# Tuning a nanobody against a Burkholderiales peroxiredoxin

Target peroxiredoxin: MTASLWQRLATVLRRQRWRAHLGTLLTVMAVLVGAHLWQTRHVPSGPVPDLPLVLTSGETTTLHAWRARHPGQPVALHVWAEWCPICRTEEHSITRLHQDWPVLTLAMQSGSLQTVQKVLEKRQLPWNTAIDSQGTLARSLGVQSVPALLVIDVHGHVRAATVGYTSEIGMRLRMLWVRMVQ

Starting nanobody, numbered sequentially: QVQLQESGGGLVQAGGSLRLSCAASGRTFSIDYLGWFRQAPGKEREFVATVIVGDGLLVYADFVKGRFTLSRDNAKNMVYLQMNSLKPEDTAVYYCGAGGLKPWGGGRYPYDYWGQGTQVTVSS

Folding the sequences together gives this model.
């Protein structure tokens, strides 16, 4: 009967390691969720204003008209700046996201249409970027810092947002989440 | 805070032209957007054209491109809407709108102040 005591101890130690691993996972998730909420505390979670847009292609439109080109889908709005080093780390993730999801990029405080065109050309980014030389559009969206990603549902409501670095997986999970809950 | 005064509305025959004016006064240093909207009876107010003041960039609704021209007098915080080739469906009350930074989530447009409107009527 002493062999069953060793078996019980081994079971308890195994459960304790799993509880410690689960506790660590839950703590990491709580920190990530808390950091996300703090970073996005100023971004509205409701209807997005219908912003006037001038794109680097020379096209003019509005945010509502641009979204209407992608019916039935959530859209991503990526706010960046040419002077932003963290934005540079996301360029390829945004470009890949745009292959599968509608993405509008917005160049905050990055100069004129011609300046932003040159930046996109030099960096070989195939983006049609909205011009926001004075940060007016970003302020209307409640975006105070870059990079930012807003996910807008089919009804024109911001349903997910990030500020600061976001991985491509993080971007894609938010797009899928918004598609499911819209 | 900001007062907007529209003028230049009236009755015109189809194919005719009108020029609308909007003067902004008061605390005009905070104006980020200055532009035109219209509202036909029984319809929601719709965007026509605007200037993004800091950039001087002009944006037009799709239905008015090629017929309407927005211009601005920077010194006076005035915008003008030259409406050419008018159609009966352009009949509406035209409103001047001005907007600044507003994280307010209730309105469809980022515009905080509105004029009283000027009636434009296009007869067939």
């Amino acid at each position: 009967m002493t062999a069953s005591l060793w078996q019980r101890l081994a079971t308890v130690l195994r459960r304790q390691r799993w509880r410690a691993h689960l506790g660590t996972l839950l703590t990491v998730m709580a920190v990530l969720v808390g950091a996300h909420l703090w970073q996005t505390r100023h971004v509205p979670s409701g209807p997005v204003p219908d912003l006037p847009l001038v794109l680097t292609s020379g096209e003019t439109t509005t945010l509502h008209a641009w979204r209407a080109r992608h019916p039935g889908q959530p859209v991503a709005l990526h706010v960046w700046a040419e002077w932003c080093p963290i934005c540079r780390t996301e360029e390829h993730s945004i470009t890949r996201l745009h292959q599968d999801w509608p993405v509008l990029t917005l160049a905050m405080q990055s100069g004129s249409l011609q300046t932003v065109q040159k930046v996109l050309e030099k960096r070989q980014l195939p983006w049609n970027t909205a011009i926001d030389s004075q940060g007016t559009l970003a302020r209307s969206l409640g975006v105070q810092s870059v990079p930012a990603l807003l996910v807008i549902d089919v009804h024109g409501h911001v349903r997910a947002a990030t500020v600061g670095y976001t991985s491509e997986i993080g971007m894609r999970l938010r797009m899928l989440w918004v598609r499911m809950v819209q | 805070q900001v007062q907007l005064q529209e003028s230049g509305g009236g009755l015109v025959q189809a194919g005719g032209s009108l020029r609308l004016s909007c003067a902004a006064s008061g605390r005009t240093f905070s104006i980020d957007y200055l532009g035109w909207f219209r509202q036909a009876p029984g319809k929601e107010r719709e965007f026509v054209a605007t200037v993004i003041v800091g950039d001087g960039l002009l944006v037009y609704a799709d239905f008015v491109k090629g017929r309407f021209t927005l211009s601005r007098d920077n010194a006076k915080n005035m915008v003008y809407l030259q409406m050419n080739s008018l159609k009966p469906e352009d009949t509406a009350v035209y409103y001047c709108g001005a907007g600044g930074l507003k994280p307010w989530g209730g309105g469809r447009y980022p515009y905080d102040y509105w004029g009283q409107g000027t009636q434009v009527t296009v007869s067939s």

The nanobody started out lying across target residues P49 to V54. CDR1 met the helix carrying T136 and S140, CDR2 reached the strands bearing T60 and I131, and CDR3 sat by D50. All structures and binding outcomes here were computed, not measured. Every change was made to the binder, on the best design so far.

## The CDR3 loop

Trial 1 made L101S and W104F. L101 only grazed target R139 and S140, and W104 had no steady contact. The modeled complex suggested tighter binding, and both changes were kept. S101 packed on target T136 and R139 and hydrogen-bonded to R139 and the S140 backbone. F104 lay on target P44, G46 and P47, while binder P103 reached target G142. Smaller side chains may have let the loop settle closer, though neither change could be credited alone.

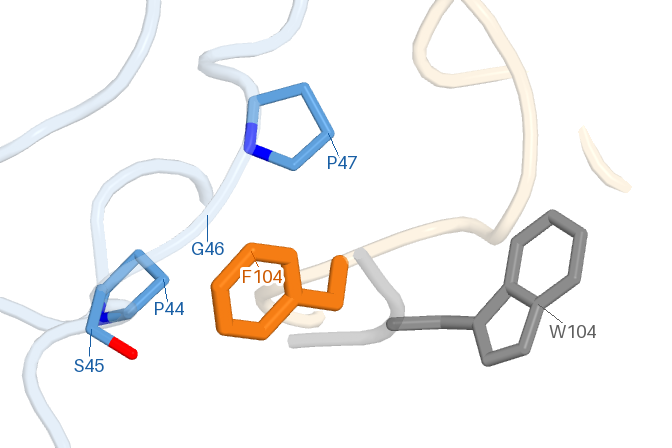
W104F beside target P44 to P47, with the old side chain gray, the new one orange and the target's residues blue. Each close-up shows one of several predicted models, with close polar atoms joined by dashes; the description keeps to bonds found in a majority of the models.

Trial 2 combined L58K, at a CDR2 residue that brushed target V54 and T60, with P103H, at the proline resting on target G142. Against the best design so far, predicted binding was far weaker. No reliable pose emerged, leaving the cause open, although removing a proline can loosen a loop.

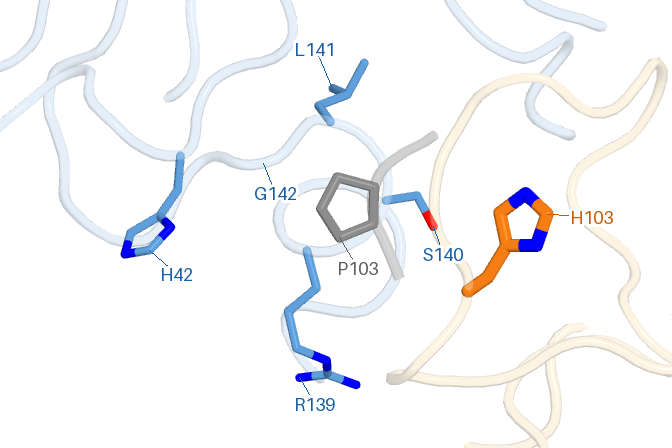
P103H overlaid on the earlier pose, near target H42 and R139 to G142.

Trial 3 tried S101L and P103Y, replacing the serine bonded to the target helix and the proline on target G142. The predicted verdict was strongly unfavorable. L101 kept only its packing on target R139, and Y103 found no lasting partner. The extra bulk may have held the loop off the surface.

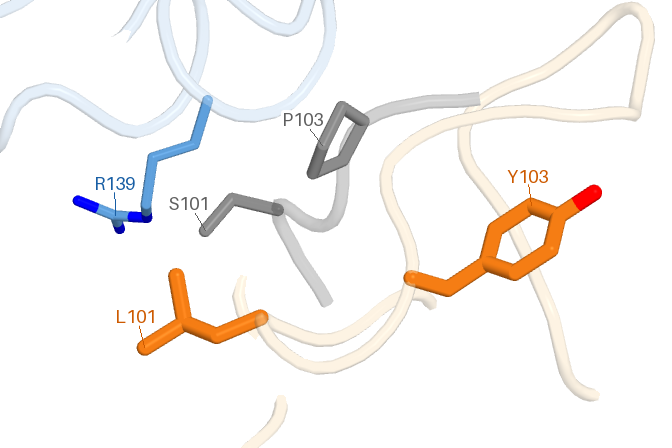
P103Y and S101L near target R139, with the old binder overlaid on the new pose.

## CDR2 and the surrounding contacts

Trial 4 made D32R, G54N, L57W and V59I. D32 packed on target T136, G54 skimmed Q134, L57 covered V54 and I131, and V59 lay on P52 and T60. The set was predicted to fall far short of the best design so far, and it could not be placed with confidence. An arginine near target R139 or crowding by the tryptophan could each have contributed.

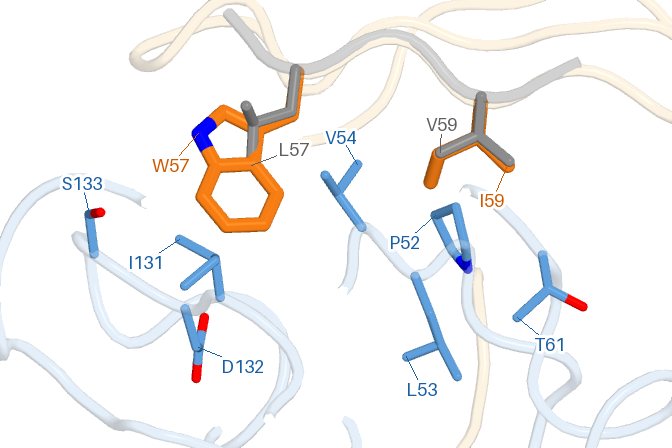
L57W and V59I overlaid on the earlier pose, among target P52 to V54, T61 and I131 to S133.

Trial 5 brought T50Y, P103F, Y109H and P110L. The original residues touched target P52, G142, D50 and L51, respectively. Modeling suggested much looser binding. With four changes and no dependable pose, blame could not be assigned, though both T50Y and P103F put large rings where compact residues had fitted.

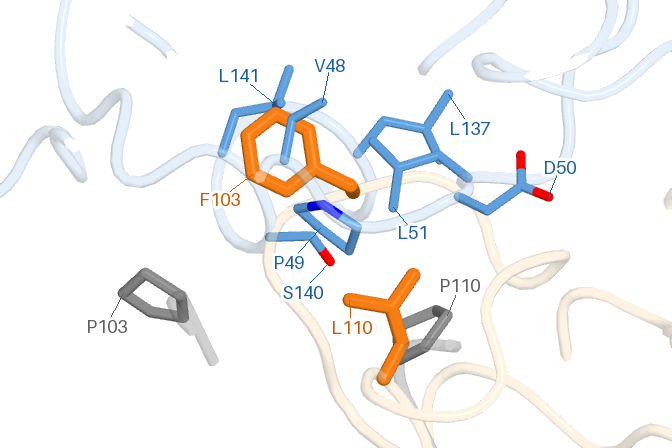
P103F and P110L overlaid on the earlier pose, near target V48 to L51, L137, S140 and L141.

Trial 6 was V59A alone, trimming the valine on target P52 and T60. Predicted binding came out far weaker. A59 still touched P52 but lost T60, and binder S101 stopped packing on target R139. A new backbone hydrogen bond between binder Y60 and target T60 did not make up for this. Valine's two methyl groups probably filled space against the strands that alanine could not.

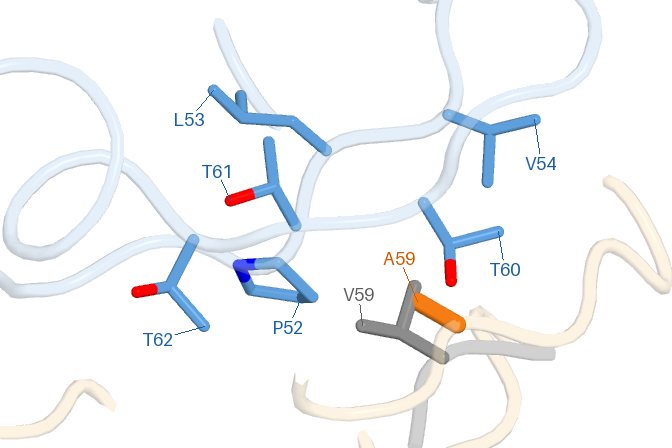
V59A facing target P52 to V54 and T60 to T62.

Trial 7 tested P103G by itself, again at the contact with target G142. The computed verdict was heavily unfavorable, with no trustworthy pose. Since histidine, tyrosine and phenylalanine had also appeared in poor variants, size alone seemed an unlikely explanation. Proline restricts the backbone, and that stiffness may have helped shape CDR3.

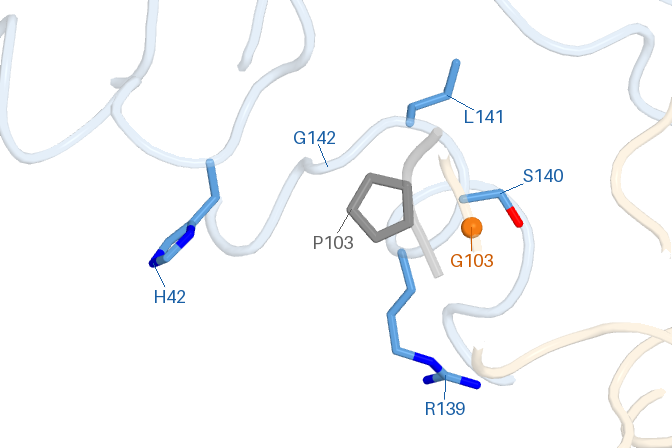
P103G overlaid on the earlier pose, near target H42 and R139 to G142.

Trial 8 paired L58Q with P110V. L58 had only marginal contact with target V54 and T60, while P110 packed on target L51. The pair was predicted to underperform the best design so far by a wide margin. Its placement was too uncertain to show which change mattered.

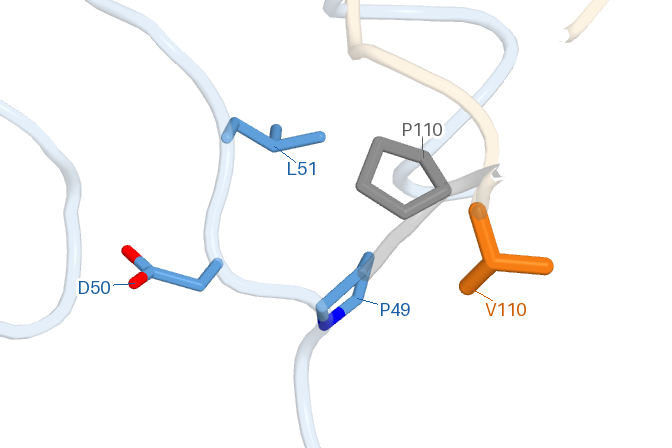
P110V overlaid on the earlier pose, beside target P49, D50 and L51.

Trial 9 made D55A. This CDR2 aspartate packed on target S133 and hydrogen-bonded to the backbone of S133 and Q134, while sitting close to the like charge of target D132. The model suggested that binding loosened greatly, and it offered no convincing pose. The hydrogen bonds, which alanine's side chain cannot make, were probably worth more than relief from the repulsion.

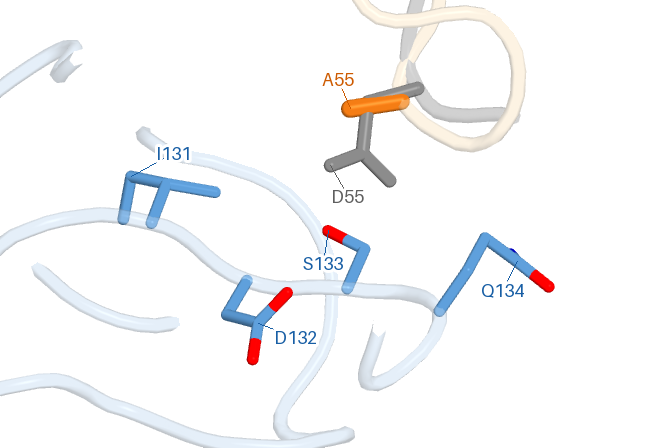
D55A overlaid on the earlier pose, beside target I131 to Q134.

## The target helix and the loop around D50

Trial 10 was S101T, adding a methyl group to the serine that engaged target T136, R139 and S140. Predicted binding was weaker than for the best design so far. T101 kept packing and a backbone hydrogen bond with R139 but lost T136 and S140. As with leucine, the larger side chain seemed to fit poorly against the helix.

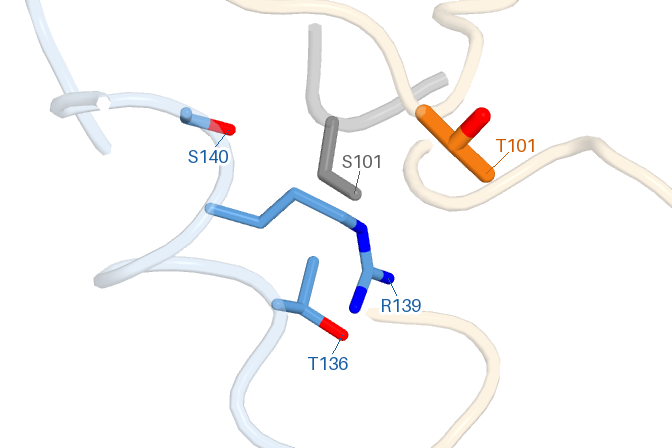
S101T against target T136, R139 and S140.

Trial 11 combined L58Y, at the residue skimming target V54 and T60, with R108Q. R108 made a salt bridge and a backbone-to-backbone hydrogen bond with target D50. The predicted verdict was about neutral, so neither change was carried forward. Y58 remained peripheral, and Q108 kept the backbone bond without the salt bridge. That charge pair apparently added little, unless the tyrosine masked its loss.

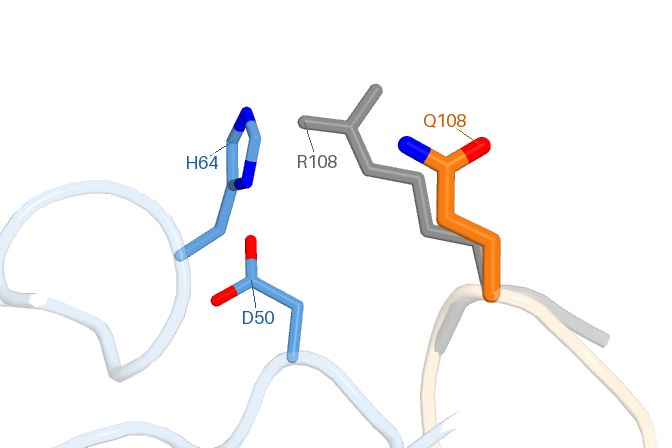
R108Q near target D50 and H64.

Trial 12 made I52T and G54S in CDR2. Binder I52 packed on target P52 and T136, and G54 lightly touched Q134. This pair ranked far below the best design so far in predicted binding, without a credible pose. Threonine may have weakened a hydrophobic contact, or serine may have strained the turn.

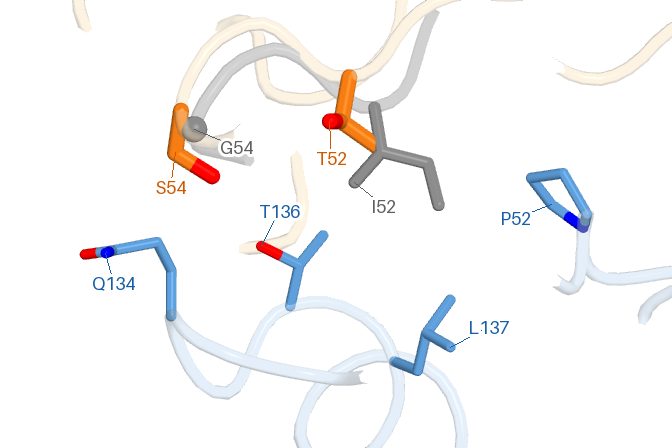
I52T and G54S overlaid on the earlier pose, near target P52, Q134, T136 and L137.

Trial 13 tested P110L alone, at the proline on target L51. The modeled complex suggested tighter binding, and this became the best design so far. L110 covered both target P49 and L51, probably because its longer hydrophobic side chain reached further than proline or valine could. Binder D55 gained packing on target Q134 and R108 on P47. Meanwhile S101 lost its packing on R139, and target D50 lost R108's backbone bond and Y109's packing. P110L had also been in trial 5, so that result likely came from its companions.

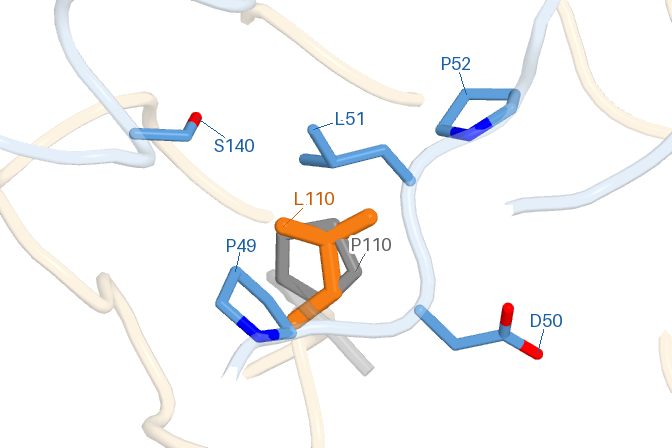
P110L beside target P49 to P52 and S140.

## Across the three CDRs

Trial 14 made G54P, at the glycine just grazing target Q134. Predicted binding was far weaker, and no pose was reliable. So slight a contact did not explain this. Asparagine and serine had also featured in poor variants, so the CDR2 turn may have needed backbone angles that suit glycine.

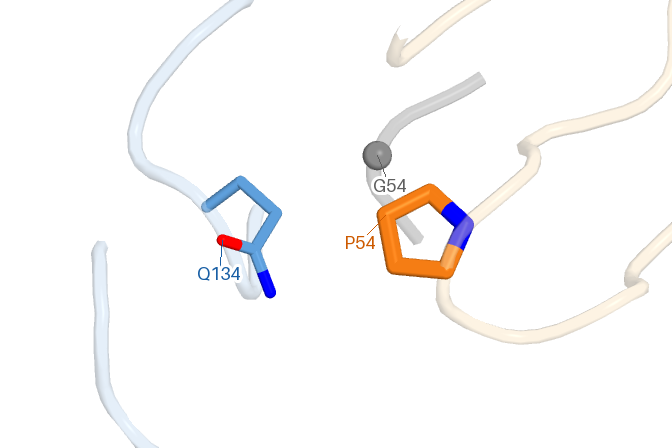
G54P near target Q134.

Trial 15 combined Y33W, L57I, S101L and P103Y. Y33 packed on target P52, T136 and L137 and hydrogen-bonded to S140 and the T136 backbone. L57 lay on target V54 and I131. By now S101 only brushed target R139, and P103 had no steady contact. The predicted verdict was strongly unfavorable, with no well-defined pose. Losing the tyrosine hydroxyl may have hurt, but the set also repeated the pair from trial 3.

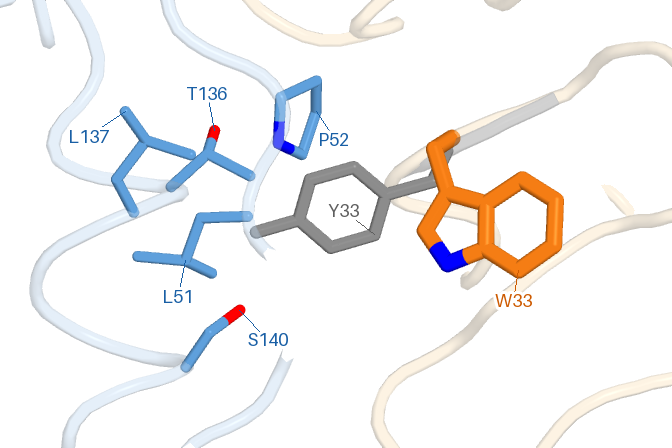
Y33W overlaid on the earlier pose, among target L51, P52, T136, L137 and S140.

Trial 16 made S101A, F104W, G105R and R108S. S101 and G105 grazed target R139 and S140, respectively, F104 no longer held a steady contact, and R108 packed on target P47. The set was predicted to outperform the best design so far, and all four changes were kept. A101 packed on target T136 and R139. W104 spread over target P44, P47, V48, P49, L141 and V158 and hydrogen-bonded to the P47 backbone. S108 stayed on P47, and R105 made no steady contact.

The indole, with its broad face and NH donor, suited this hydrophobic patch and plausibly drove the gain, though no variant isolated it. The same tryptophan had made no steady contact at the start, so its fit probably depended on the surrounding loop.

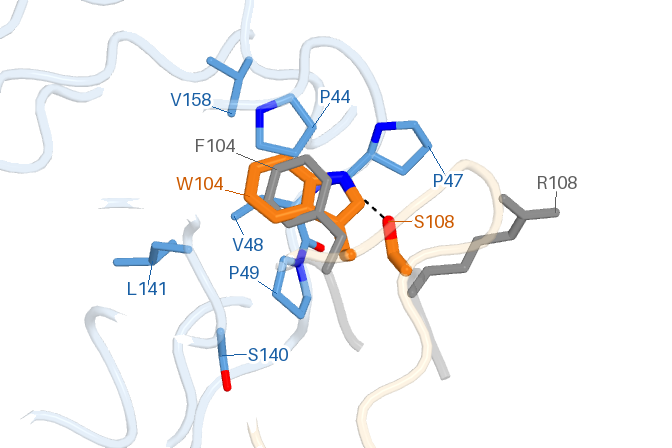
F104W and R108S near target P44, P47 to P49, S140, L141 and V158.

## The whole interface

The design from trial 16 was the overall best. It had a confidently modeled interface and far better predicted binding than the start, from which it differed by L101A, G105R, R108S and P110L.

Final sequence: QVQLQESGGGLVQAGGSLRLSCAASGRTFSIDYLGWFRQAPGKEREFVATVIVGDGLLVYADFVKGRFTLSRDNAKNMVYLQMNSLKPEDTAVYYCGAGGAKPWRGGSYLYDYWGQGTQVTVSS

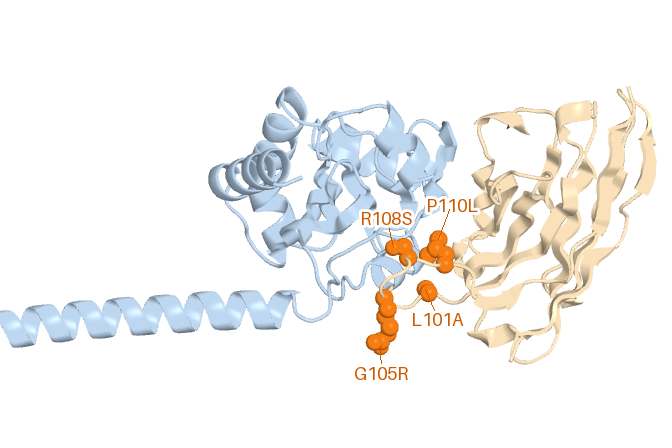
The final complex, with the target pale blue, the binder pale orange and side chains that differ from the start as orange spheres.

The predictions favored hydrophobic coverage of the target's proline-rich stretch and neighboring strands: binder W104 on the patch around P47 and L141, L110 on P49 and L51, and V59 on P52 and T60. Binder Y33, I52 and L57 also packed against the target throughout, though they were only changed in groups.

For polar contacts, the favored designs kept binder D55 bonded to the target backbone at Q134 and Y33 bonded to target S140. Binder D32 paired with target R139 in the final model, whereas a salt bridge to target D50 appeared dispensable.

The predictions also favored a small residue, serine or alanine, at binder position 101, with G54 and P103 left in place, probably for loop shape. They argued against adding bulk at 101, shrinking V59, removing D55's carboxylate, or replacing that glycine or proline just because it made little contact.